# Side-chain changes in a minibinder against a MarR family regulator

An arginine reached out from a target loop at one edge of the site, beside a helix that mixed small hydrophobic side chains with charged ones. The target was a MarR family transcriptional regulator from Bacillota, and the binder was a helical, 75-residue minibinder. All structures and binding verdicts here came from computation, not experiment.

Target sequence: MMELIERFEIFTNSLTKAYKCIQKIKLAEAERMGMKANHMMCMYYLGKNPEGLTATELCKLCIEDKAAVSRTIVDLTEKGFVRPAERDSGRKYRTKIMLTPEGIEINKQMNEAIAMGVSKASSSLNEEDRENFYRVFLHITDNLERICDLYKQEK

Starting binder: QGPVEILEDILNTQPNIKANVTAVRIARDDDIFEPGERARVIAIAERYLAKLEKTDDEEAKRIVREIIAELKALQ

Structure prediction before any mutation:
């Protein structure tokens, strides 16, 4: 029991540390590309929604107020990374913001730079160990998700 | 500083016409501004349109004129 508790504590602390380090690397790479954290978050959600998102939807997803989102959209438009989706006859619907081709490319470049930076953490591992780690780690995370679902059902 | 004050600051300081027209499009959306703020938004947009009239960007002028007309129709 004590050995199991100690292993769980090592696992939990290591996951927290890895997550925090990865977030710092993401922010450092975004800053090198001239983007702020809120720009990166907005660009992330727009990348996942190629048909566009309204300013209100971005407020909810990015957990930002309307003034901050309006400023971010203007900044990203000036940088050439976003544009309004055109619907000339749709004056009653809200304006959707979408990535430009340049925005798609900068998102891709940022994600690639982050992946390269993070991959250095495993560069000394052979391919078999790296492959086994991802297989086992994904198995555990899938099981944790199912366990969380069981706790939700007991309520 | 609320959304109306941010719009005014953007339109006064941002040199990029496409970015400013996008800000005016967002201002047309009702759930960003309170209905009582509509007259202020119209005034800000009209001042920006006056700046646009000094340029050759006919599409920006058309879009901003149309948005102002829509906002006025809601008063």
């Amino acid at each position: 029991m004590m050995e199991l508790i100690e292993r769980f504590e090592i696992f939990t602390n290591s996951l927290t540390k890895a997550y925090k380090c990865i977030q710092k690397i993401k922010l450092a790479e975004a800053e090198r590309m001239g983007m702020k954290a809120n720009h990166m978050m907005c660009m992330y959600y727009l990348g996942k929604n190629p048909e566009g998102l309204t300013a209100t939807e971005l407020c909810k997803l990015c957990i930002e107020d309307k003034a901050a989102v309006s400023r971010t959209i203007v900044d990203l438009t000036e940088k050439g990374f976003v544009r309004p989706a055109e619907r000339d006859s749709g004056r009653k619907y809200r304006t959707k913001i979408m990535l430009t081709p340049e925005g798609i490319e900068i998102n891709k470049q940022m994600n690639e730079a982050i992946a390269m930076g993070v991959s250095k953490a495993s560069s000394s591992l052979n391919e078999e160990d790296r492959e086994n780690f991802y297989r086992v780690f994904l198995h555990i995370t899938d099981n944790l998700e199912r366990i969380c679902d069981l706790y939700k059902q007991e309520k | 500083q609320g959304p109306v004050e941010i719009l005014e600051d953007i339109l006064n300081t941002q040199p990029n016409i496409k970015a400013n027209v996008t800000a005016v499009r967002i201002a047309r959306d009702d759930d960003i501004f309170e209905p009582g703020e509509r007259a202020r938004v119209i005034a800000i947009a009209e001042r920006y349109l006056a700046k646009l009239e000094k340029t050759d960007d006919e599409e920006a002028k058309r879009i901003v004129r149309e948005i102002i007309a829509e906002l006025k129709a809601l008063q």

Each candidate was built on the best binder so far, the working design, and compared with it. All changes were in the binder.

## p.Ile6Met

Ile6, in the binder's first helix, rested against target Ala67. The candidate with p.Ile6Met was predicted to be a tighter binder and became the working design. Methionine kept that contact and also reached target Arg71, probably because its longer, flexible chain could lie along the arginine's hydrocarbon stem.

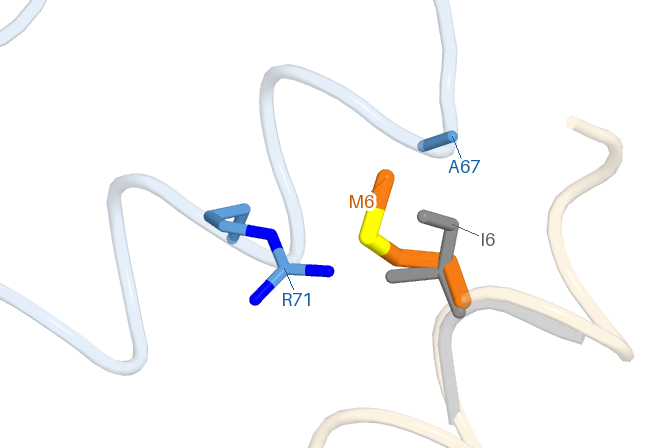
The p.Ile6Met change, with the old side chain gray, the new one orange, and target Ala67 and Arg71 blue. Only one of the repeated predictions is pictured each time, with dashes for its possible hydrogen bonds; the text counts only contacts that most of the models share.

## p.Asp29Asn

Asp29, in the second helix, leaned on target Arg94 and hydrogen-bonded to the backbone of target Thr95. Predicted affinity after p.Asp29Asn was essentially unchanged, so aspartate stayed. Asparagine made the same contacts, suggesting that the charge was dispensable in this setting.

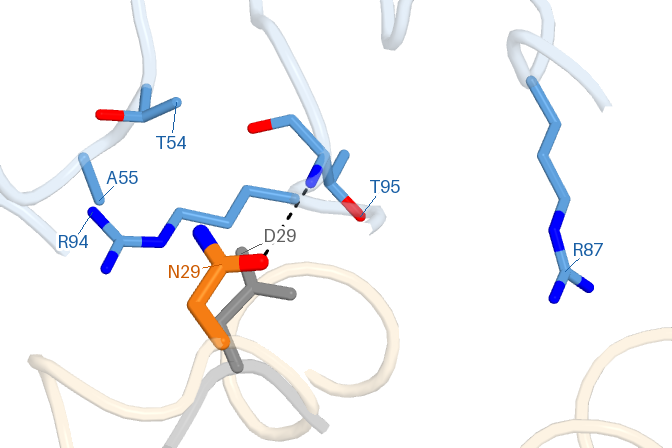
The p.Asp29Asn change near target Arg94 and Thr95.

## p.Glu66Thr

Glu66, in the binder's fourth helix, had no lasting target contact. As for p.Glu66Thr, the candidate was modelled to bind about as well as before and was set aside. Threonine did not engage the target either.

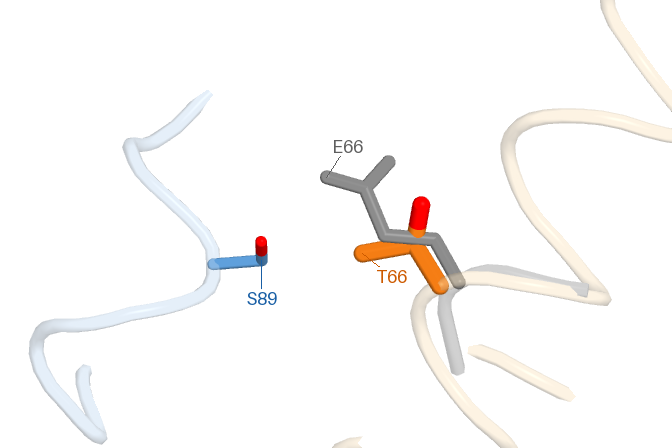
The p.Glu66Thr change with target Ser89.

## p.Arg25Trp

Arg25, in the second helix, lay against target Pro84 and Thr95. The takeaway for p.Arg25Trp was that predicted binding deteriorated, and arginine stayed. Tryptophan kept both contacts and added a hydrogen bond to Thr95, so the contacts did not explain the loss.

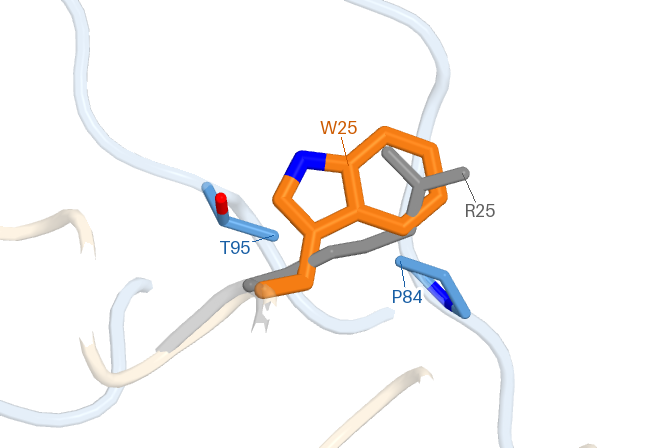
The p.Arg25Trp change beside target Pro84 and Thr95.

## p.Asp31Ala

Asp31, in the second helix, touched target Thr56, formed a salt bridge with target Arg94 and hydrogen-bonded through its backbone to target Lys66. The p.Asp31Ala change improved computed affinity and was carried forward.

Alanine had no stable target contact, but its neighbours rearranged. Binder Asp29 gained packing and a further hydrogen bond with target Thr95, and binder Asp30 formed a salt bridge with target Lys66, while binder Ile32 left target Ala55 and Lys66. Trimming this run of aspartates may have let the remaining ones settle into better positions.

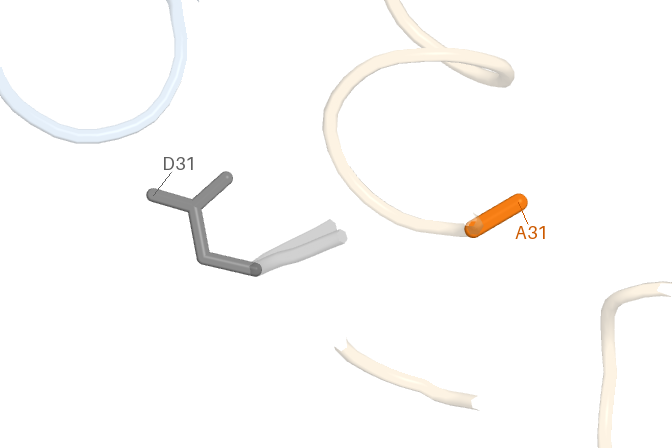
The p.Asp31Ala change, with the old binder laid onto the new pose.

## p.Asp29Asn alongside Ala31

Binder Asp29 now packed against target Arg94 and Thr95 and had its additional hydrogen bond to Thr95. When p.Asp29Asn was tested again, it came out far behind the working design in predicted binding and was dropped. The candidate could not be placed reliably on the target, leaving no contacts to interpret. Since the same change had been tolerated earlier, the rearranged interface probably depended more heavily on this aspartate.

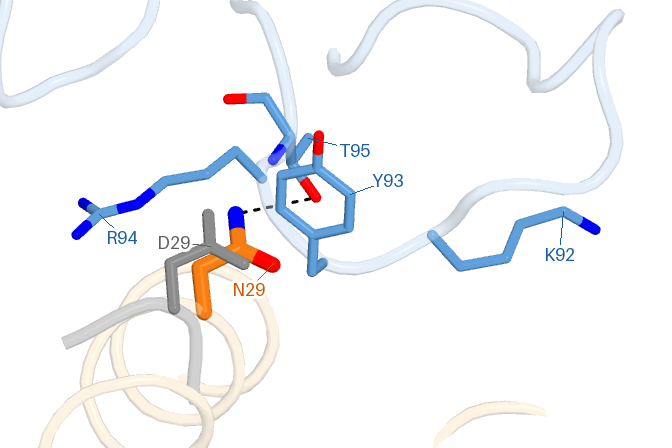
The p.Asp29Asn change with target Tyr93, Arg94 and Thr95.

## p.Gln14Lys and p.Thr22Ser

Gln14, in a binder loop, touched target Val74 and Glu78 and hydrogen-bonded to the latter. Thr22, in the second helix, only grazed target Ile73, Thr77, Pro84 and Ile97. With p.Gln14Lys and p.Thr22Ser, the candidate was predicted to be a far looser binder, and neither change was kept.

Lysine formed salt bridges with target Asp75 and Glu78 but sat near the positive charge of target Arg71, while serine remained as marginal as threonine. Repulsion or the loss of glutamine's contacts may have outweighed the new bridges, though neither change was tested alone.

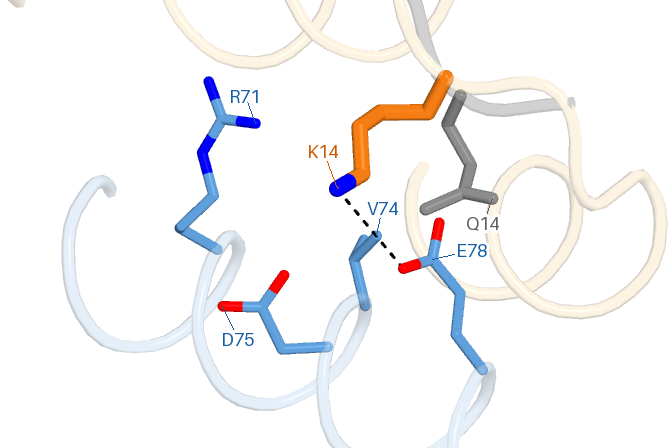
The p.Gln14Lys change among target Arg71, Val74, Asp75 and Glu78.

## p.Pro3Asp and p.Thr22Val

Pro3, in the first helix, touched target Lys66, and binder Thr22 still skimmed its patch. Modelled affinity after p.Pro3Asp and p.Thr22Val was about the same, so the working design stood. Aspartate kept the Lys66 contact and hydrogen-bonded to the backbone of target Ala67, while valine met target Pro84. These additions may have been minor, or the changes may have offset each other.

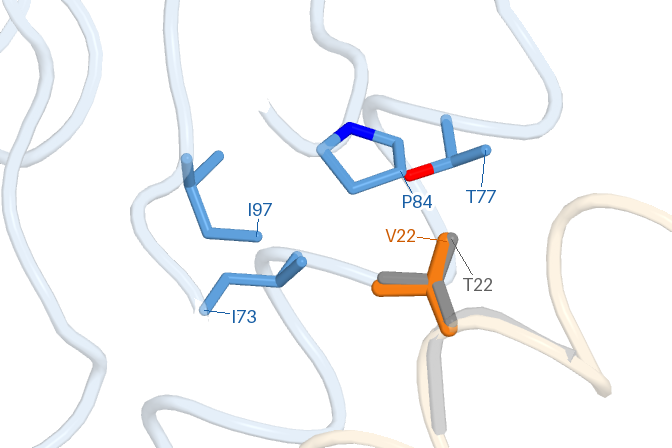
The p.Thr22Val change facing target Ile73, Thr77, Pro84 and Ile97.

## p.Ala19Gly

Ala19, in the second helix, nestled against target Val74 and Thr77. With p.Ala19Gly, the candidate ended up binding far worse in the prediction and was discarded. Glycine scarcely reached either residue, and binder Pro3 lost target Lys66, although binder Ile10 gained target Ser70. Removing the methyl group likely left a gap and made the helix less stable.

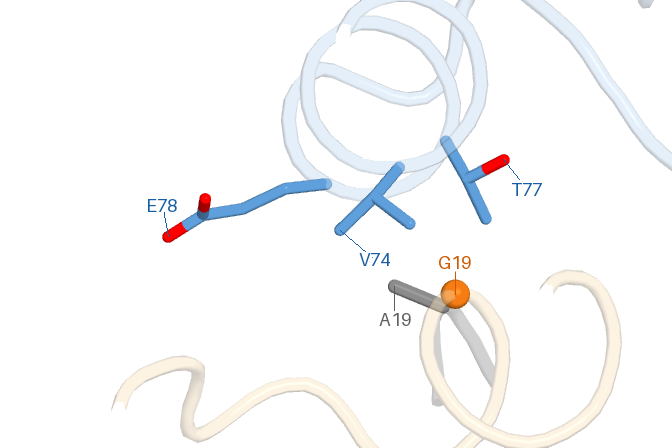
The p.Ala19Gly change opposite target Val74, Thr77 and Glu78.

## p.Gln1Val

Gln1, at the binder's amino terminus, only brushed target Ala67. The takeaway for p.Gln1Val was that predicted binding held steady, and glutamine stayed. Valine was just as peripheral, which probably explained the lack of effect.

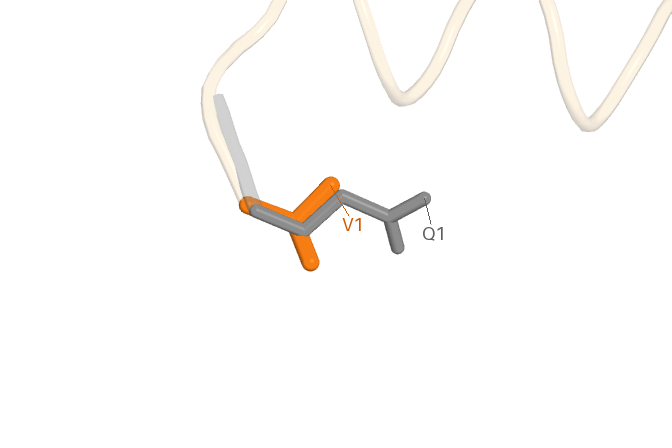
The binder's p.Gln1Val change.

## p.Gly2Ser

Binder Gly2 also made only glancing contact with target Ala67. The p.Gly2Ser change left computed affinity about where it was and was not kept. Serine's hydroxyl found no partner on the target.

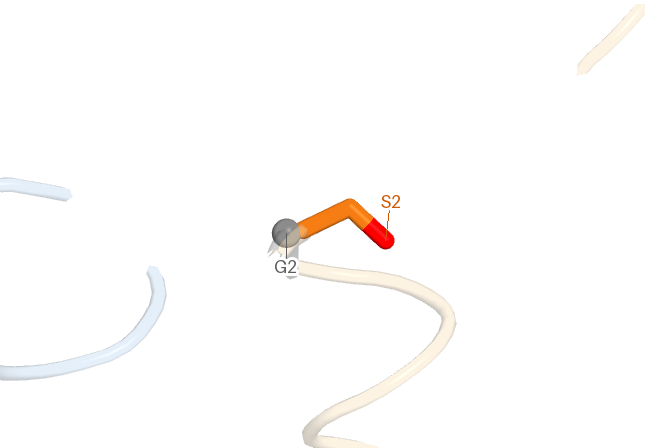
The binder's p.Gly2Ser change.

## p.Glu70Ile

Glu70, in the binder's fourth helix, lay just within reach of target Arg87. When p.Glu70Ile was modelled, it came out level with the working design and was set aside. Isoleucine settled against target Arg91, a loop contact perhaps too exposed to contribute much.

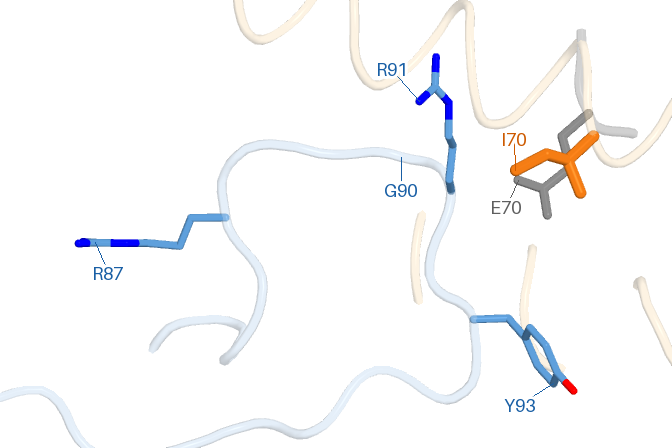
The p.Glu70Ile change near target Arg87, Arg91 and Tyr93.

## p.Val4Ala

Val4, in the first helix, made no persistent target contact. The candidate with p.Val4Ala was predicted to be about as tight a binder as the working design, which stood. Alanine also stayed clear of the target. Binder Met6 shifted from target Arg71 to Lys66 and Ser70, and binder Thr13 gained a hydrogen bond to Arg71. Binder Pro3 and Ile10 lost target Lys66 and Arg71, respectively, so gains and losses apparently balanced.

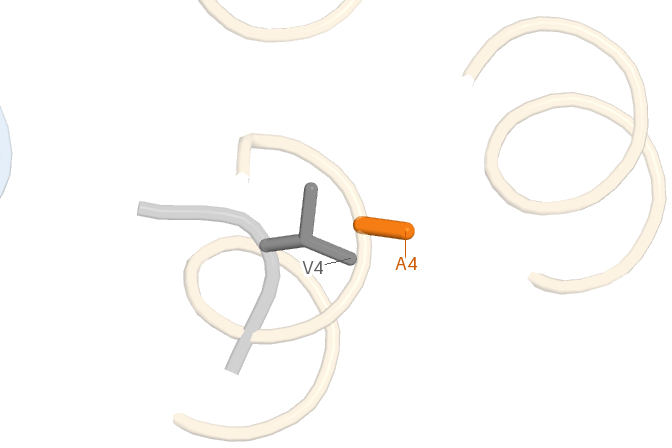
The binder's p.Val4Ala change.

## p.Ile10Gln

Ile10, in the first helix, pressed against target Arg71 and Val74. Predicted affinity after p.Ile10Gln was sharply reduced, and isoleucine stayed. Glutamine retained only Val74, and binder Pro3 lost target Lys66. A polar amide was probably a poor match for the greasy surface formed by valine and the arginine stem.

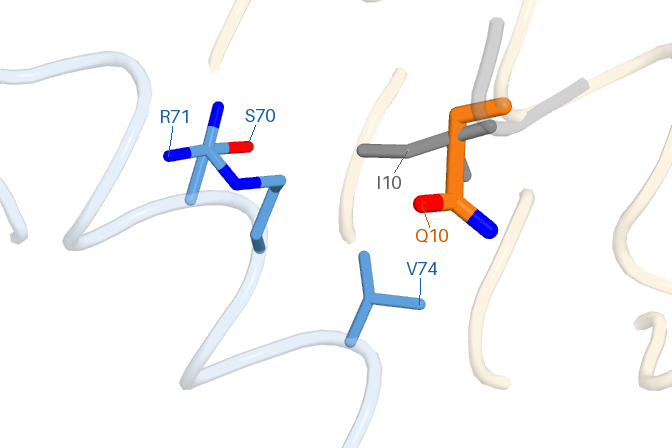
The p.Ile10Gln change beside target Ser70, Arg71 and Val74.

## p.Arg25Tyr

Binder Arg25 lay on target Pro84 and Thr95, close to the like charge of target Arg87. As for p.Arg25Tyr, the candidate was expected to bind about as well as before and was not adopted. Tyrosine preserved the packing without the charge, and binder Thr22 gained contact with Pro84. The position seemed to accept an aromatic ring, though tryptophan's may have been too bulky.

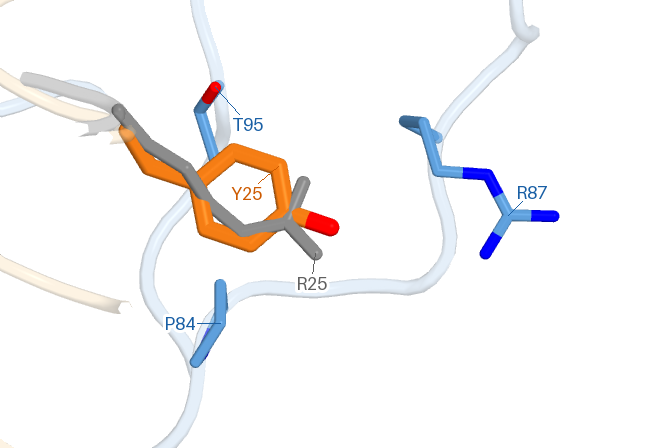
The p.Arg25Tyr change with target Pro84, Arg87 and Thr95.

## p.Thr22Met and p.Phe33Glu

In the second helix, Thr22 hardly reached target Ile73, Thr77, Pro84 and Ile97, while binder Phe33 rested on target Arg94. The takeaway for p.Thr22Met with p.Phe33Glu was that predicted binding improved, and both entered the working design.

Methionine packed against that whole patch plus target Arg83, and glutamate formed a salt bridge with Arg94. Binder Pro3 lost target Lys66, and binder Gln14 lost target Val74. Methionine plausibly filled space that serine, threonine and valine could not, while glutamate complemented a basic loop, but their contributions were not separated.

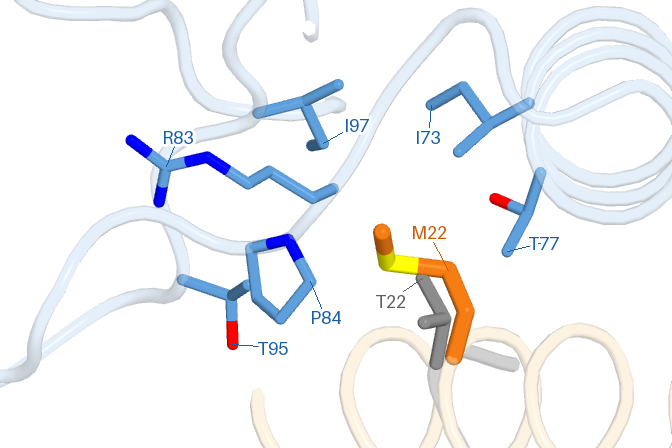
The p.Thr22Met change among target Ile73, Thr77, Arg83, Pro84 and Ile97.

## p.Lys18Arg and p.Ala19Ile

In the second helix, Lys18 grazed target Thr77, and binder Ala19 fitted against target Val74, Thr77 and Glu78. Together, p.Lys18Arg and p.Ala19Ile greatly weakened predicted affinity and were dropped.

Arginine held no lasting contact, and isoleucine lost Val74. Binder Met6 left target Ala67, and binder Gln14 and Asn16 stopped packing against target Glu78. The branched isoleucine may have wedged the helices apart, although a role for arginine could not be excluded.

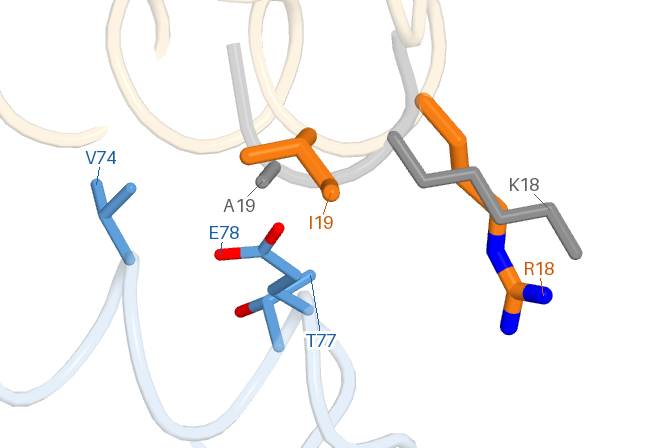
The p.Lys18Arg and p.Ala19Ile changes opposite target Val74, Thr77 and Glu78.

## The combined changes

The best design carried p.Ile6Met, p.Thr22Met, p.Asp31Ala and p.Phe33Glu. It was predicted to bind far better than the start, with a confidently modelled interface.

Final binder: QGPVEMLEDILNTQPNIKANVMAVRIARDDAIEEPGERARVIAIAERYLAKLEKTDDEEAKRIVREIIAELKALQ

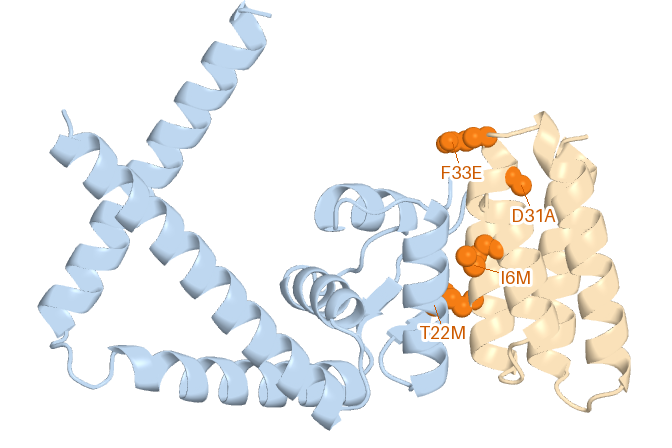
The final complex, with the target pale blue, the binder pale orange and side chains differing from the start as orange spheres.

## What the target wanted from a binder

Along the target helix bearing Ala67, Arg71 and Val74, the predictions favored hydrophobic side chains at binder positions 6 and 10, and alanine at 19. Polar contacts flanked these, with binder Asp9 paired to target Arg71 and binder Gln14 hydrogen-bonded to target Glu78.

Near target Lys66, Arg94 and Thr95, they favored alanine at binder position 31, with Asp29 hydrogen-bonding to the threonine and Asp30 pairing with the lysine. They also favored, as a pair, a long hydrophobic side chain at binder position 22, reaching target Ile73, Pro84 and Ile97, and glutamate at 33, facing Arg94.

In the binder, the predictions disfavored glutamine at 10, glycine at 19, tryptophan at 25 and, once Ala31 was present, asparagine at 29. The pairs Lys14 with Ser22 and Arg18 with Ile19 also fared poorly, whereas the changes tried at positions 1, 2, 4, 66 and 70 made little difference.